# Worked questions on a nanobody that grips a bacterial short-chain dehydrogenase

## The two chains and the site

The target is a short-chain dehydrogenase from bacteria, one of a large family of enzymes that work with a nicotinamide cofactor. The binder is a nanobody, which meets its target mainly through three loops, CDR1, CDR2 and CDR3. The structures and binding effects here are all computed, not measured, and may be mistaken.

Target sequence: MSAELSGRVAIVTGAAGQYGRHISRALAGAGATVVIASRQLDACEEFAAELRDEGASAVAIALDQADESSITTFVGEVIDRLGRIDVLVNNAVLRRGGVPAETTYADWAATSTVNSTGLFWLTTQVAERMAAAGRGSIINIASIYAMIAPDFSLFEETAIAPTPPFYAFDKAGMLGLTRYFAAYYGPSGVRVNAISAGGLLSDAMDPAFIAGYSRRTALRRPAGPDDIKGPLLFLASDASGYVTGINLPVDGGRTL

Starting binder, the first template: DVQLVESGGGSVQAGGSLRLSCAASGKSIRDYVMGWFRQAPGKEREGVAAGSADDGSTYYADSVKGRFTVSLDNAENTVYLQMNSLKPEDTALYYCAAAALGFSVSPRPKYFGYWGQGTQVTVSS

Residues are numbered sequentially along each chain as shown, not by an antibody scheme.

The site on the target is a patchwork. Arg39, Arg95 and Arg96 make one side positive, while Glu102, Asp107, Asp203 and Asp206 supply negative charge elsewhere. Between them lie the loop from Ala159 to Pro164 and the nearby Tyr145 and Tyr167, which offer greasy and aromatic surface.

In the starting model, CDR2 faces the arginines: binder Asp54 and Asp55 both form salt bridges with Arg95. CDR1 lays Tyr32 on Ala204. CDR3 spreads widest, with Phe103 near Tyr167, Arg108 and Lys110 at Glu102, and Tyr111 on Ala161 and Pro162. Each step below makes one or more replacements in the current template, which changes only when a step is predicted to improve it.

## The CDR2 centre and the CDR3 loop

Q: I only have budget for variants that improve binding. Does Tyr59Met with Tyr111Lys qualify? Residue 59 closes CDR2, and residue 111 is in the later part of CDR3.

A: It doesn't; binding is predicted to fall a long way, so the template is unchanged. Tyr111 starts out packed against the target's Ala161 and Pro162, while Tyr59 has no steady contact. With both replacements, the model no longer places either residue dependably. A likely reason is that a charged lysine suits the greasy Ala161 and Pro162 less well than an aromatic ring does, though the pair cannot be separated.

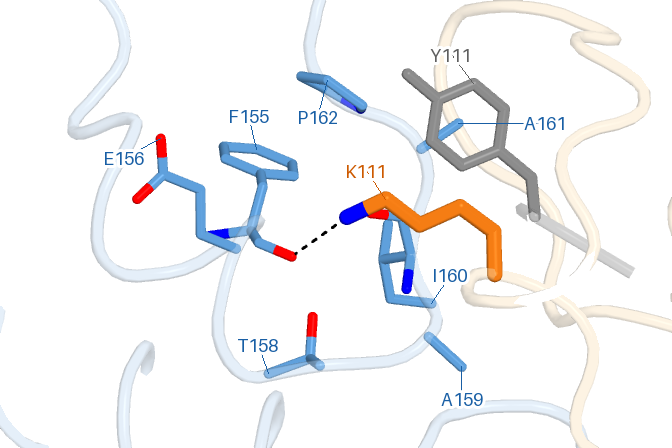
Close-up of Tyr111Lys beside target residues Ile160, Ala161 and Pro162, with the old side chain in gray, the new one in orange and the target in blue. These views use one predicted model apiece and draw its polar contacts as dashes; only those that persist from model to model count as bonds in the text.

Q: Say we engineered Asp54Thr and Ser104Leu into the binder. Gain, loss, or no real change in binding?

A: Loss, and a large one by prediction; the template stays. Asp54, in CDR2, begins with a salt bridge to Arg95, a side-chain hydrogen bond to the backbone of Gln18, and a backbone-to-backbone bond with Gly17. Ser104, in CDR3, uses its side chain to bond to the backbone of Gly97. After the replacements, neither position has a reliable modelled placement. Threonine carries no charge to answer Arg95, which probably contributes, but Ser104Leu may matter as well.

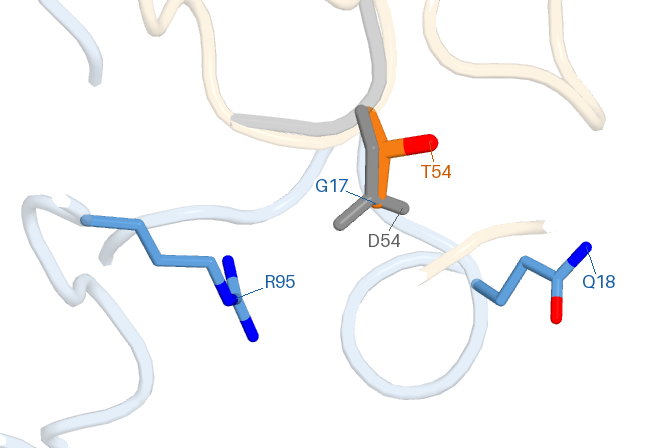
Close-up of Asp54Thr beside target residues Gly17, Gln18 and Arg95.

Q: Can you tell me, please, whether binding to the target gets worse or better with the Phe103Asp, Ser104Ala and Ser106Thr variant? All three positions are in CDR3.

A: Better, most likely, and all three replacements enter the template. Phe103 packs on the target's Tyr145, Thr163, Pro164 and Tyr167. Asp103 covers less, touching Thr163 and Tyr167, but adds a hydrogen bond to Thr163. Ala104 gives up the serine's bond to the Gly97 backbone and rests on Pro164 instead. Thr106 makes only light contact with Gly97, Glu102 and Ala161, where Ser106 packed on Gly97. The new bond to Thr163, which a phenylalanine side chain cannot make, may help; the step does not show which replacement matters most.

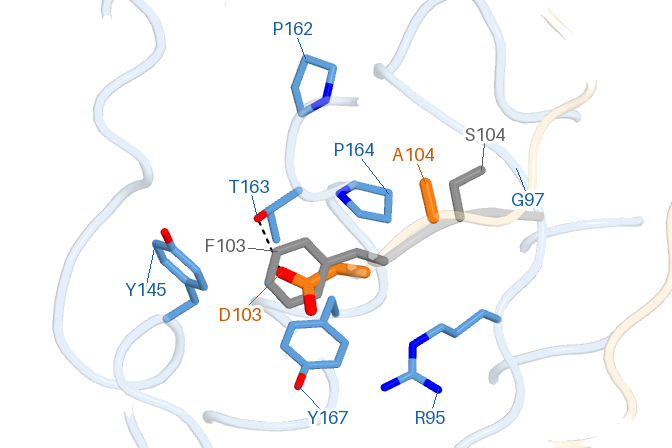
Close-up of Phe103Asp and Ser104Ala beside target residues Tyr145, Thr163, Pro164 and Tyr167.

## CDR2 beside Arg95 and the end of CDR3

Q: I only have budget for variants that improve binding. Does the trio Ser52Arg, Ser57Tyr and Leu101Arg qualify? The first two are in CDR2, the third in CDR3.

A: It doesn't; binding is predicted to go down, and the template holds. Ser52 only grazes Gln40, whereas Arg52 sits close to the target's Arg95, like charge near like. Tyr57 packs on Arg95 and Arg96 but loses the serine's side-chain bond to the Arg95 backbone. Arg101 still lies on Gln18, as Leu101 did. Nearby, Asp54 loses both its salt bridge with Arg95 and its bond to the Gln18 backbone. Repulsion between the two arginines is a plausible cause, though the three replacements arrive together.

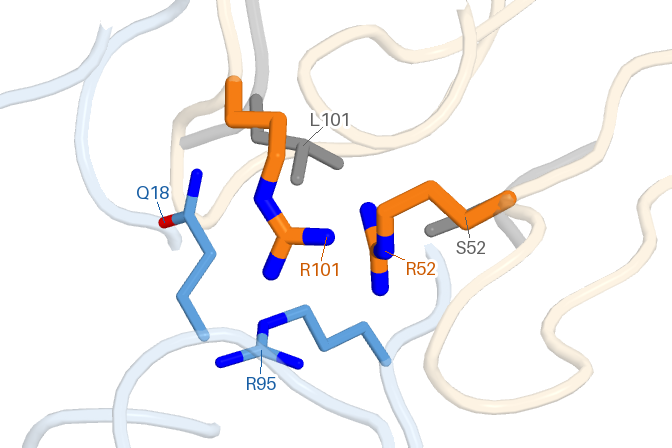
Close-up of Ser52Arg and Leu101Arg beside target residues Gln18 and Arg95.

Q: Say we engineered Gly113Lys, near the end of CDR3, into the binder. Gain, loss, or no real change in binding?

A: Gain, according to the prediction, and Lys113 joins the template. Gly113 has no steady contact with the target; Lys113 reaches Thr158 and Asp206, though only lightly. Elsewhere, Asp54 forms a backbone-to-backbone bond with Gly17, and Ser57 now packs on Arg95. Since this is a single replacement, the predicted gain belongs to it. The likely benefit is a positive charge brought near the negative Asp206.

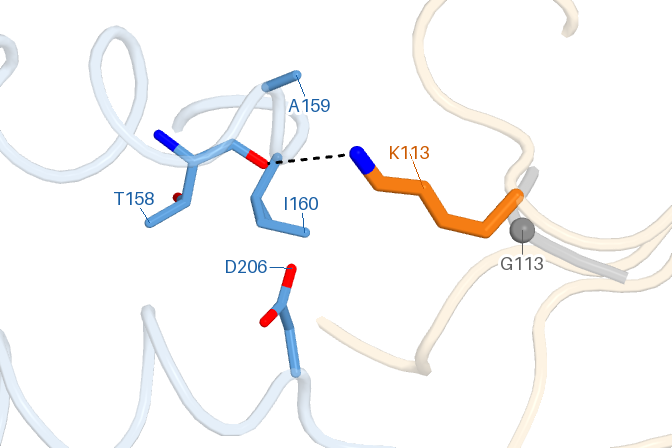
Close-up of Gly113Lys beside target residues Thr158 and Asp206.

Q: Can you tell me, please, whether binding to the target gets worse or better with the Ser57Trp and Lys113Trp variant?

A: Much worse, most likely, so Ser57 and Lys113 remain in the template. Ser57 bonds through its side chain to the Arg95 backbone and packs on Arg95; Trp57 merely skims Arg95 and Arg96. Trp113 does find more surface than Lys113, packing on Ala159, Asp206 and Pro207. But CDR2 loosens: Ala53 loses its backbone bond to Gln40, and Asp54 loses its bonds to Gly17 and Gln18. Tryptophan's bulk may be hard to fit here, but the pair does not reveal which position does the harm.

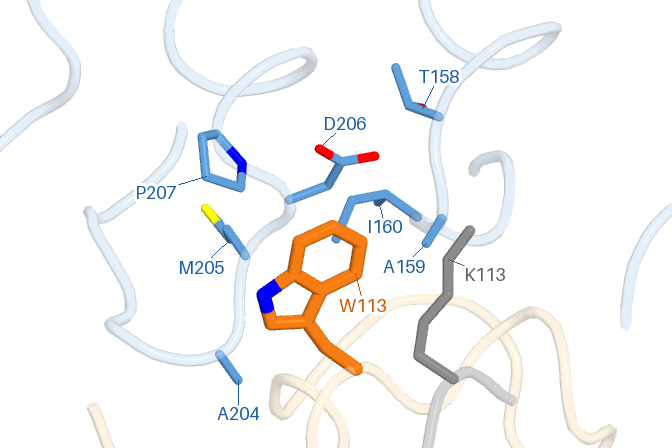
Close-up of Lys113Trp beside target residues Ala159, Asp206 and Pro207.

## CDR1 and its neighbours

Q: I only have budget for variants that improve binding. Does Asp31Asn with Pro107Ile qualify? Residue 31 is in CDR1, residue 107 in CDR3.

A: It qualifies; binding is predicted to go up, and both replacements are carried forward. Asp31 bonds to Gln18 but sits close to the target's Asp203, another negative charge. Asn31 instead hydrogen-bonds to Asp203 and packs on Ser202. Residue 107 has no steady target contact before or after. Binder Tyr59 also settles onto Arg96 and Asp107, while Asp54 loses its backbone bond with Gly17. Relief of the repulsion at Asp203 is a reasonable explanation, although a part for Ile107 cannot be excluded.

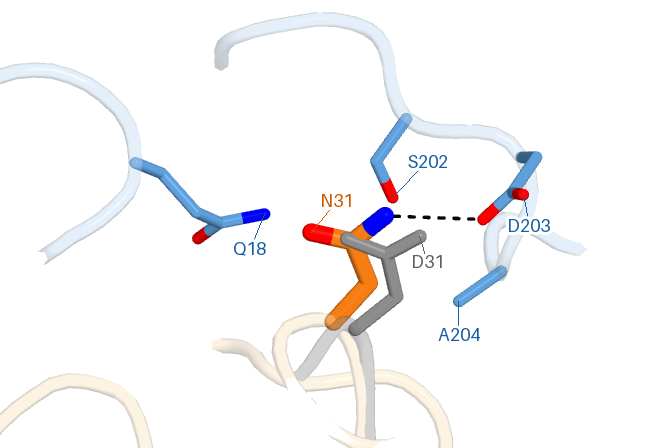
Close-up of Asp31Asn beside target residues Gln18, Ser202 and Asp203.

Q: Say we engineered Tyr32Trp and Leu101Ile into the binder. Gain, loss, or no real change in binding?

A: Loss, by prediction, and the template is kept. In CDR1, Trp32 packs on Ala204 just as Tyr32 does. In CDR3, Leu101 packs on Gln18, whereas Ile101 only brushes Gln18 and Ala204. The contacts therefore point towards weaker packing at 101, but the two replacements are never separated.

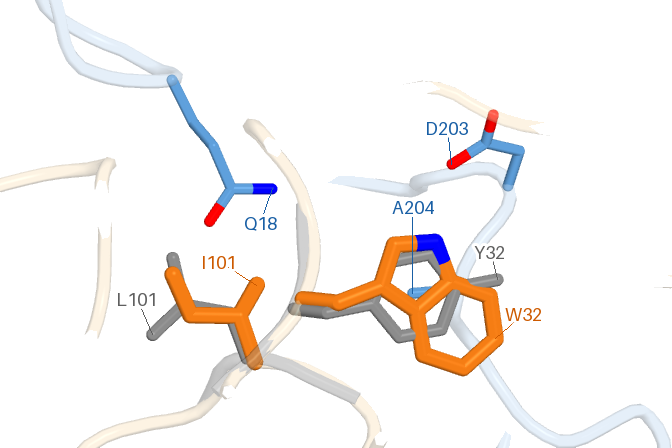
Close-up of Tyr32Trp and Leu101Ile beside target residues Gln18 and Ala204.

Q: Can you tell me, please, whether binding to the target gets worse or better with the Lys27Arg and Tyr111Phe variant?

A: Worse, most likely; the template does not change. Lys27, in CDR1, packs on Asp203, and Arg27 makes a side-chain bond to that residue's backbone. Phe111 keeps Tyr111's packing on Ile160, Ala161 and Pro162 and adds Ala159. The losses are elsewhere: Asn31 leaves Ser202, and Tyr59 no longer packs on Asp107. The contacts at the replaced positions do not explain the predicted drop.

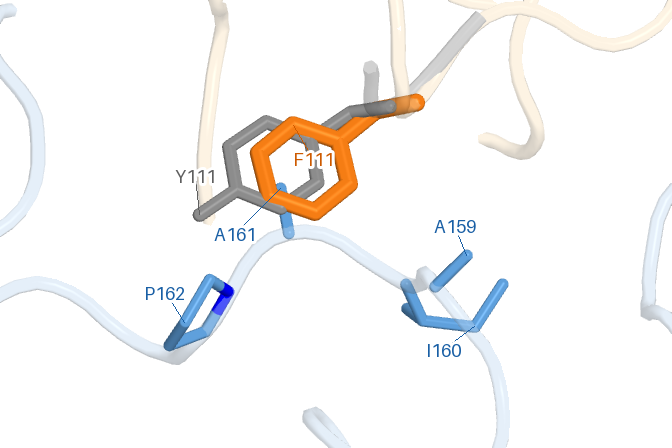
Close-up of Tyr111Phe beside target residues Ala159, Ile160, Ala161 and Pro162.

## CDR2 and CDR1 together

Q: I only have budget for variants that improve binding. Does Asp54Leu with Ser57Trp qualify?

A: It doesn't; binding is expected to go down, and the template stands. Leu54 keeps the packing on Gly17 but loses aspartate's salt bridge with Arg95 and its bond to the Gln18 backbone. Trp57 packs on Arg96 in place of Ser57's contacts with Arg95. Thr58 also loses its backbone bond to Arg96. An uncharged leucine cannot pair with Arg95, which probably accounts for part of the loss.

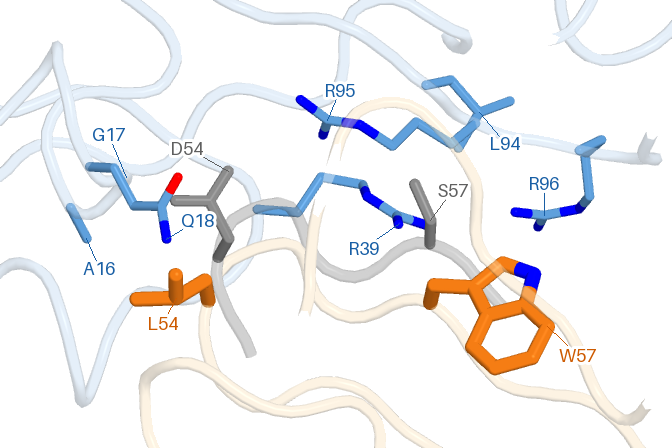
Close-up of Asp54Leu and Ser57Trp beside target residues Gly17, Gln18, Arg95 and Arg96.

Q: Say we engineered Tyr32Asp, Ala53Leu and Thr58Tyr into the binder. Gain, loss, or no real change in binding?

A: Loss, as modelled, and none of the three is kept. Asp32 only grazes Ala204, where Tyr32 packs. Leu53 lightly touches Gln40 and lacks Ala53's backbone bond to it. Tyr58 looks sound, keeping the backbone bond to Arg96 and adding a hydrogen bond to Gln40. Asn31 shifts towards Gln18, away from Ser202 and Asp203. Aspartate is smaller than tyrosine and has no ring to cover Ala204, a possible reason among three replacements.

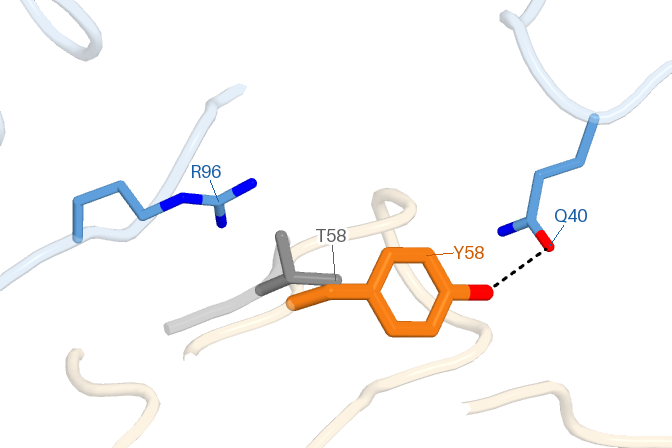
Close-up of Thr58Tyr beside target residues Gln40 and Arg96.

Q: Can you tell me, please, whether binding to the target gets worse or better with the Asn31Asp, Tyr32Asp and Asp54Trp variant?

A: Far worse, most likely, and the template is untouched. Asp31 loses asparagine's contacts with Ser202 and Asp203 and barely meets Gln18. Asp32 again has only a light hold on Ala204. Trp54 packs on Gly17, Gln18 and Arg95 but makes neither the salt bridge nor the side-chain bond that Asp54 provides. Two added negative charges in CDR1, near Asp203, may be unfavorable, but the trio hides each share.

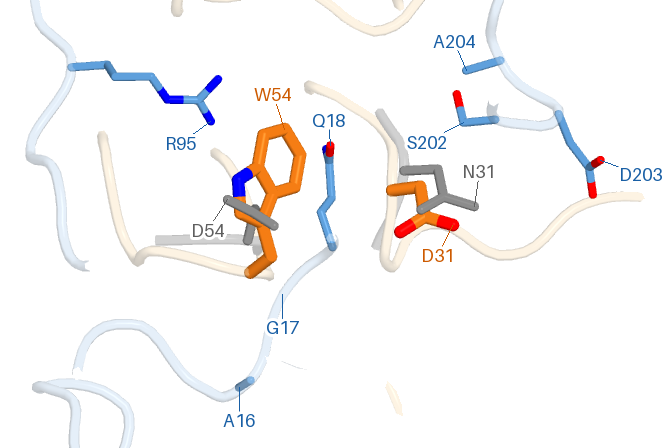
Close-up of Asn31Asp and Asp54Trp beside target residues Gly17, Gln18, Arg95 and Asp203.

Q: I only have budget for variants that improve binding. Does Tyr32Glu, on its own in CDR1, qualify?

A: It doesn't; binding is predicted to drop sharply, and Tyr32 stays in the template. Glu32 still packs on Ala204, so that contact alone does not explain the result. Next to it, Asn31 gains packing on Gln18 but loses its hydrogen bond to Asp203. A new negative charge in the neighbourhood of Asp203 is a likely cause. With one replacement, the predicted loss can be assigned to it.

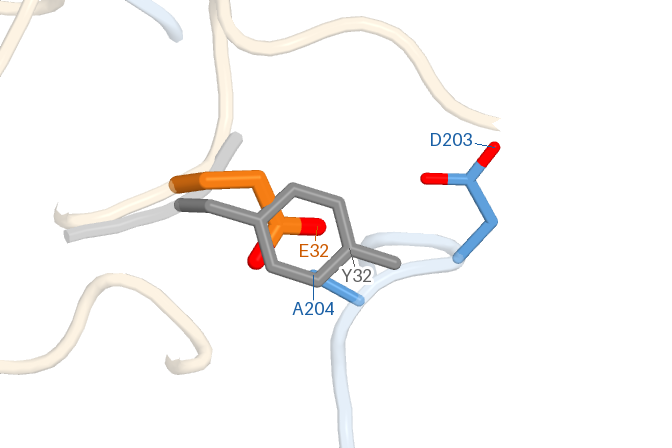
Close-up of Tyr32Glu beside target residues Asp203 and Ala204.

Q: Say we engineered Gly56Ala and Thr58Tyr, both in CDR2, into the binder. Gain, loss, or no real change in binding?

A: No real change is predicted, so the template stays as it is. Gly56 has a backbone bond to Arg39; Ala56 packs on Gln40 instead. Tyr58 keeps Thr58's backbone bond to Arg96. Farther off, Lys110 and Tyr111 gain contacts with Glu102, while Asp55 loses its bonds to Arg39 and Arg95, and Ser57 its bond to the Arg95 backbone. These gains and losses may roughly cancel.

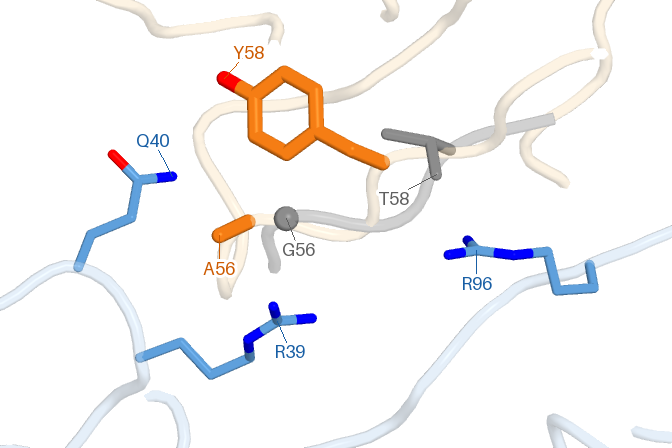
Close-up of Gly56Ala and Thr58Tyr beside target residues Arg39, Gln40 and Arg96.

## The CDR2 tip and the CDR3 loop

Q: Can you tell me, please, whether binding to the target gets worse or better with the Asp55Gly and Arg108Lys variant?

A: Better, most likely, and both replacements enter the template. This is surprising at first sight. Asp55 has a salt bridge with Arg95 and a backbone bond to Arg39, while Gly55 only skims Ser38, Arg39 and Gln40. Lys108 still packs on Glu102 but lacks Arg108's salt bridge. In exchange, Lys110 forms a salt bridge with Glu102, and Tyr111 hydrogen-bonds to it. Those new contacts may compensate at Glu102, but the contacts do not fully explain the gain.

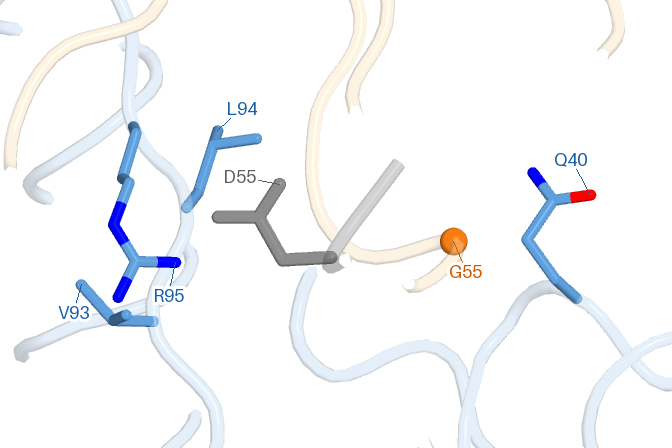
Close-up of Asp55Gly beside target residues Gln40, Val93, Leu94 and Arg95.

Q: I only have budget for variants that improve binding. Does Asp103Leu, a single replacement in CDR3, qualify?

A: It doesn't; binding is predicted to go down, and Asp103 stays. Leu103 packs on Tyr145, Thr163 and Tyr167, a wider greasy contact than aspartate makes, but the hydrogen bond to Thr163 disappears. A leucine side chain cannot form such a bond, and that is the likeliest cost.

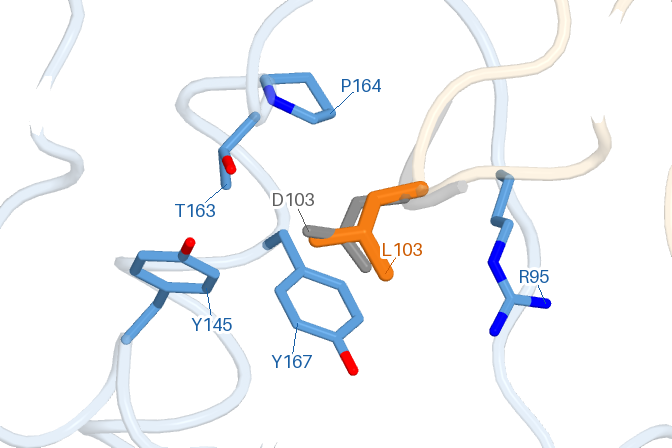
Close-up of Asp103Leu beside target residues Tyr145, Thr163 and Tyr167.

Q: Say we engineered Gly102Leu, also in CDR3, into the binder. Gain, loss, or no real change in binding?

A: No real change, by prediction, and the template keeps Gly102. The backbone bond to Arg95 survives, and Leu102 adds packing on Ile160 and Phe209. The contacts do not show why this extra greasy surface brings no predicted benefit.

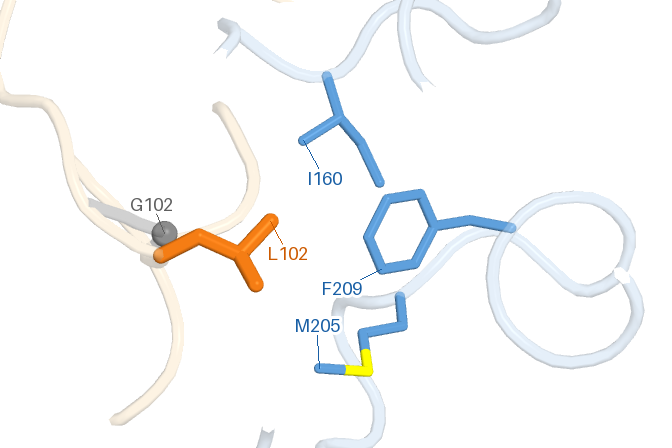
Close-up of Gly102Leu beside target residues Ile160 and Phe209.

## What this target wants from a binder

The best design overall is the template that carries Asp31Asn, Asp55Gly, Phe103Asp, Ser104Ala, Ser106Thr, Pro107Ile, Arg108Lys and Gly113Lys. It is predicted to bind far better than the start.

Final binder: DVQLVESGGGSVQAGGSLRLSCAASGKSIRNYVMGWFRQAPGKEREGVAAGSADGGSTYYADSVKGRFTVSLDNAENTVYLQMNSLKPEDTALYYCAAAALGDAVTIKPKYFKYWGQGTQVTVSS

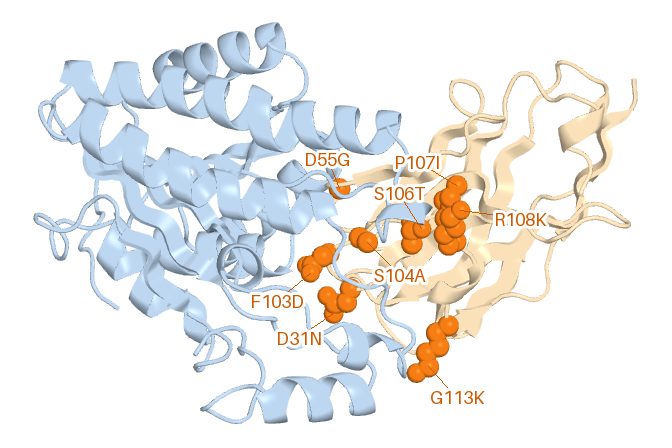
The whole final complex, with the target in pale blue, the binder in pale orange and the side chains that differ from the start as orange spheres.

The clearest lessons come from single replacements. At 113, the predictions favor lysine over glycine, and in the final model it forms a salt bridge with Asp206. At 103, they favor aspartate, which bonds to Thr163, over leucine. At 32, they favor tyrosine on Ala204 and speak strongly against glutamate; aspartate and tryptophan there appear only in losing groups.

Other lessons are less certain because replacements came together. Position 31 seems to want a neutral, polar asparagine beside Asp203. Position 54 seems to want aspartate, since threonine, leucine and tryptophan all appear in losing groups, even though its final modelled contact is only packing on Gly17. Ser57, with its small side chain bonded to the Arg95 backbone, looks preferable to tyrosine or tryptophan. Leu101 and Tyr111 also look worth keeping, and Tyr111 both packs on Ala161 and Pro162 and bonds to Glu102. Lysines at 108 and 110 suit the negative Glu102.

The predictions favor avoiding added positive charge near Arg95 and added negative charge near Asp203. They also caution against trading a well-placed polar contact for greasy bulk: more surface touched does not reliably mean stronger predicted binding.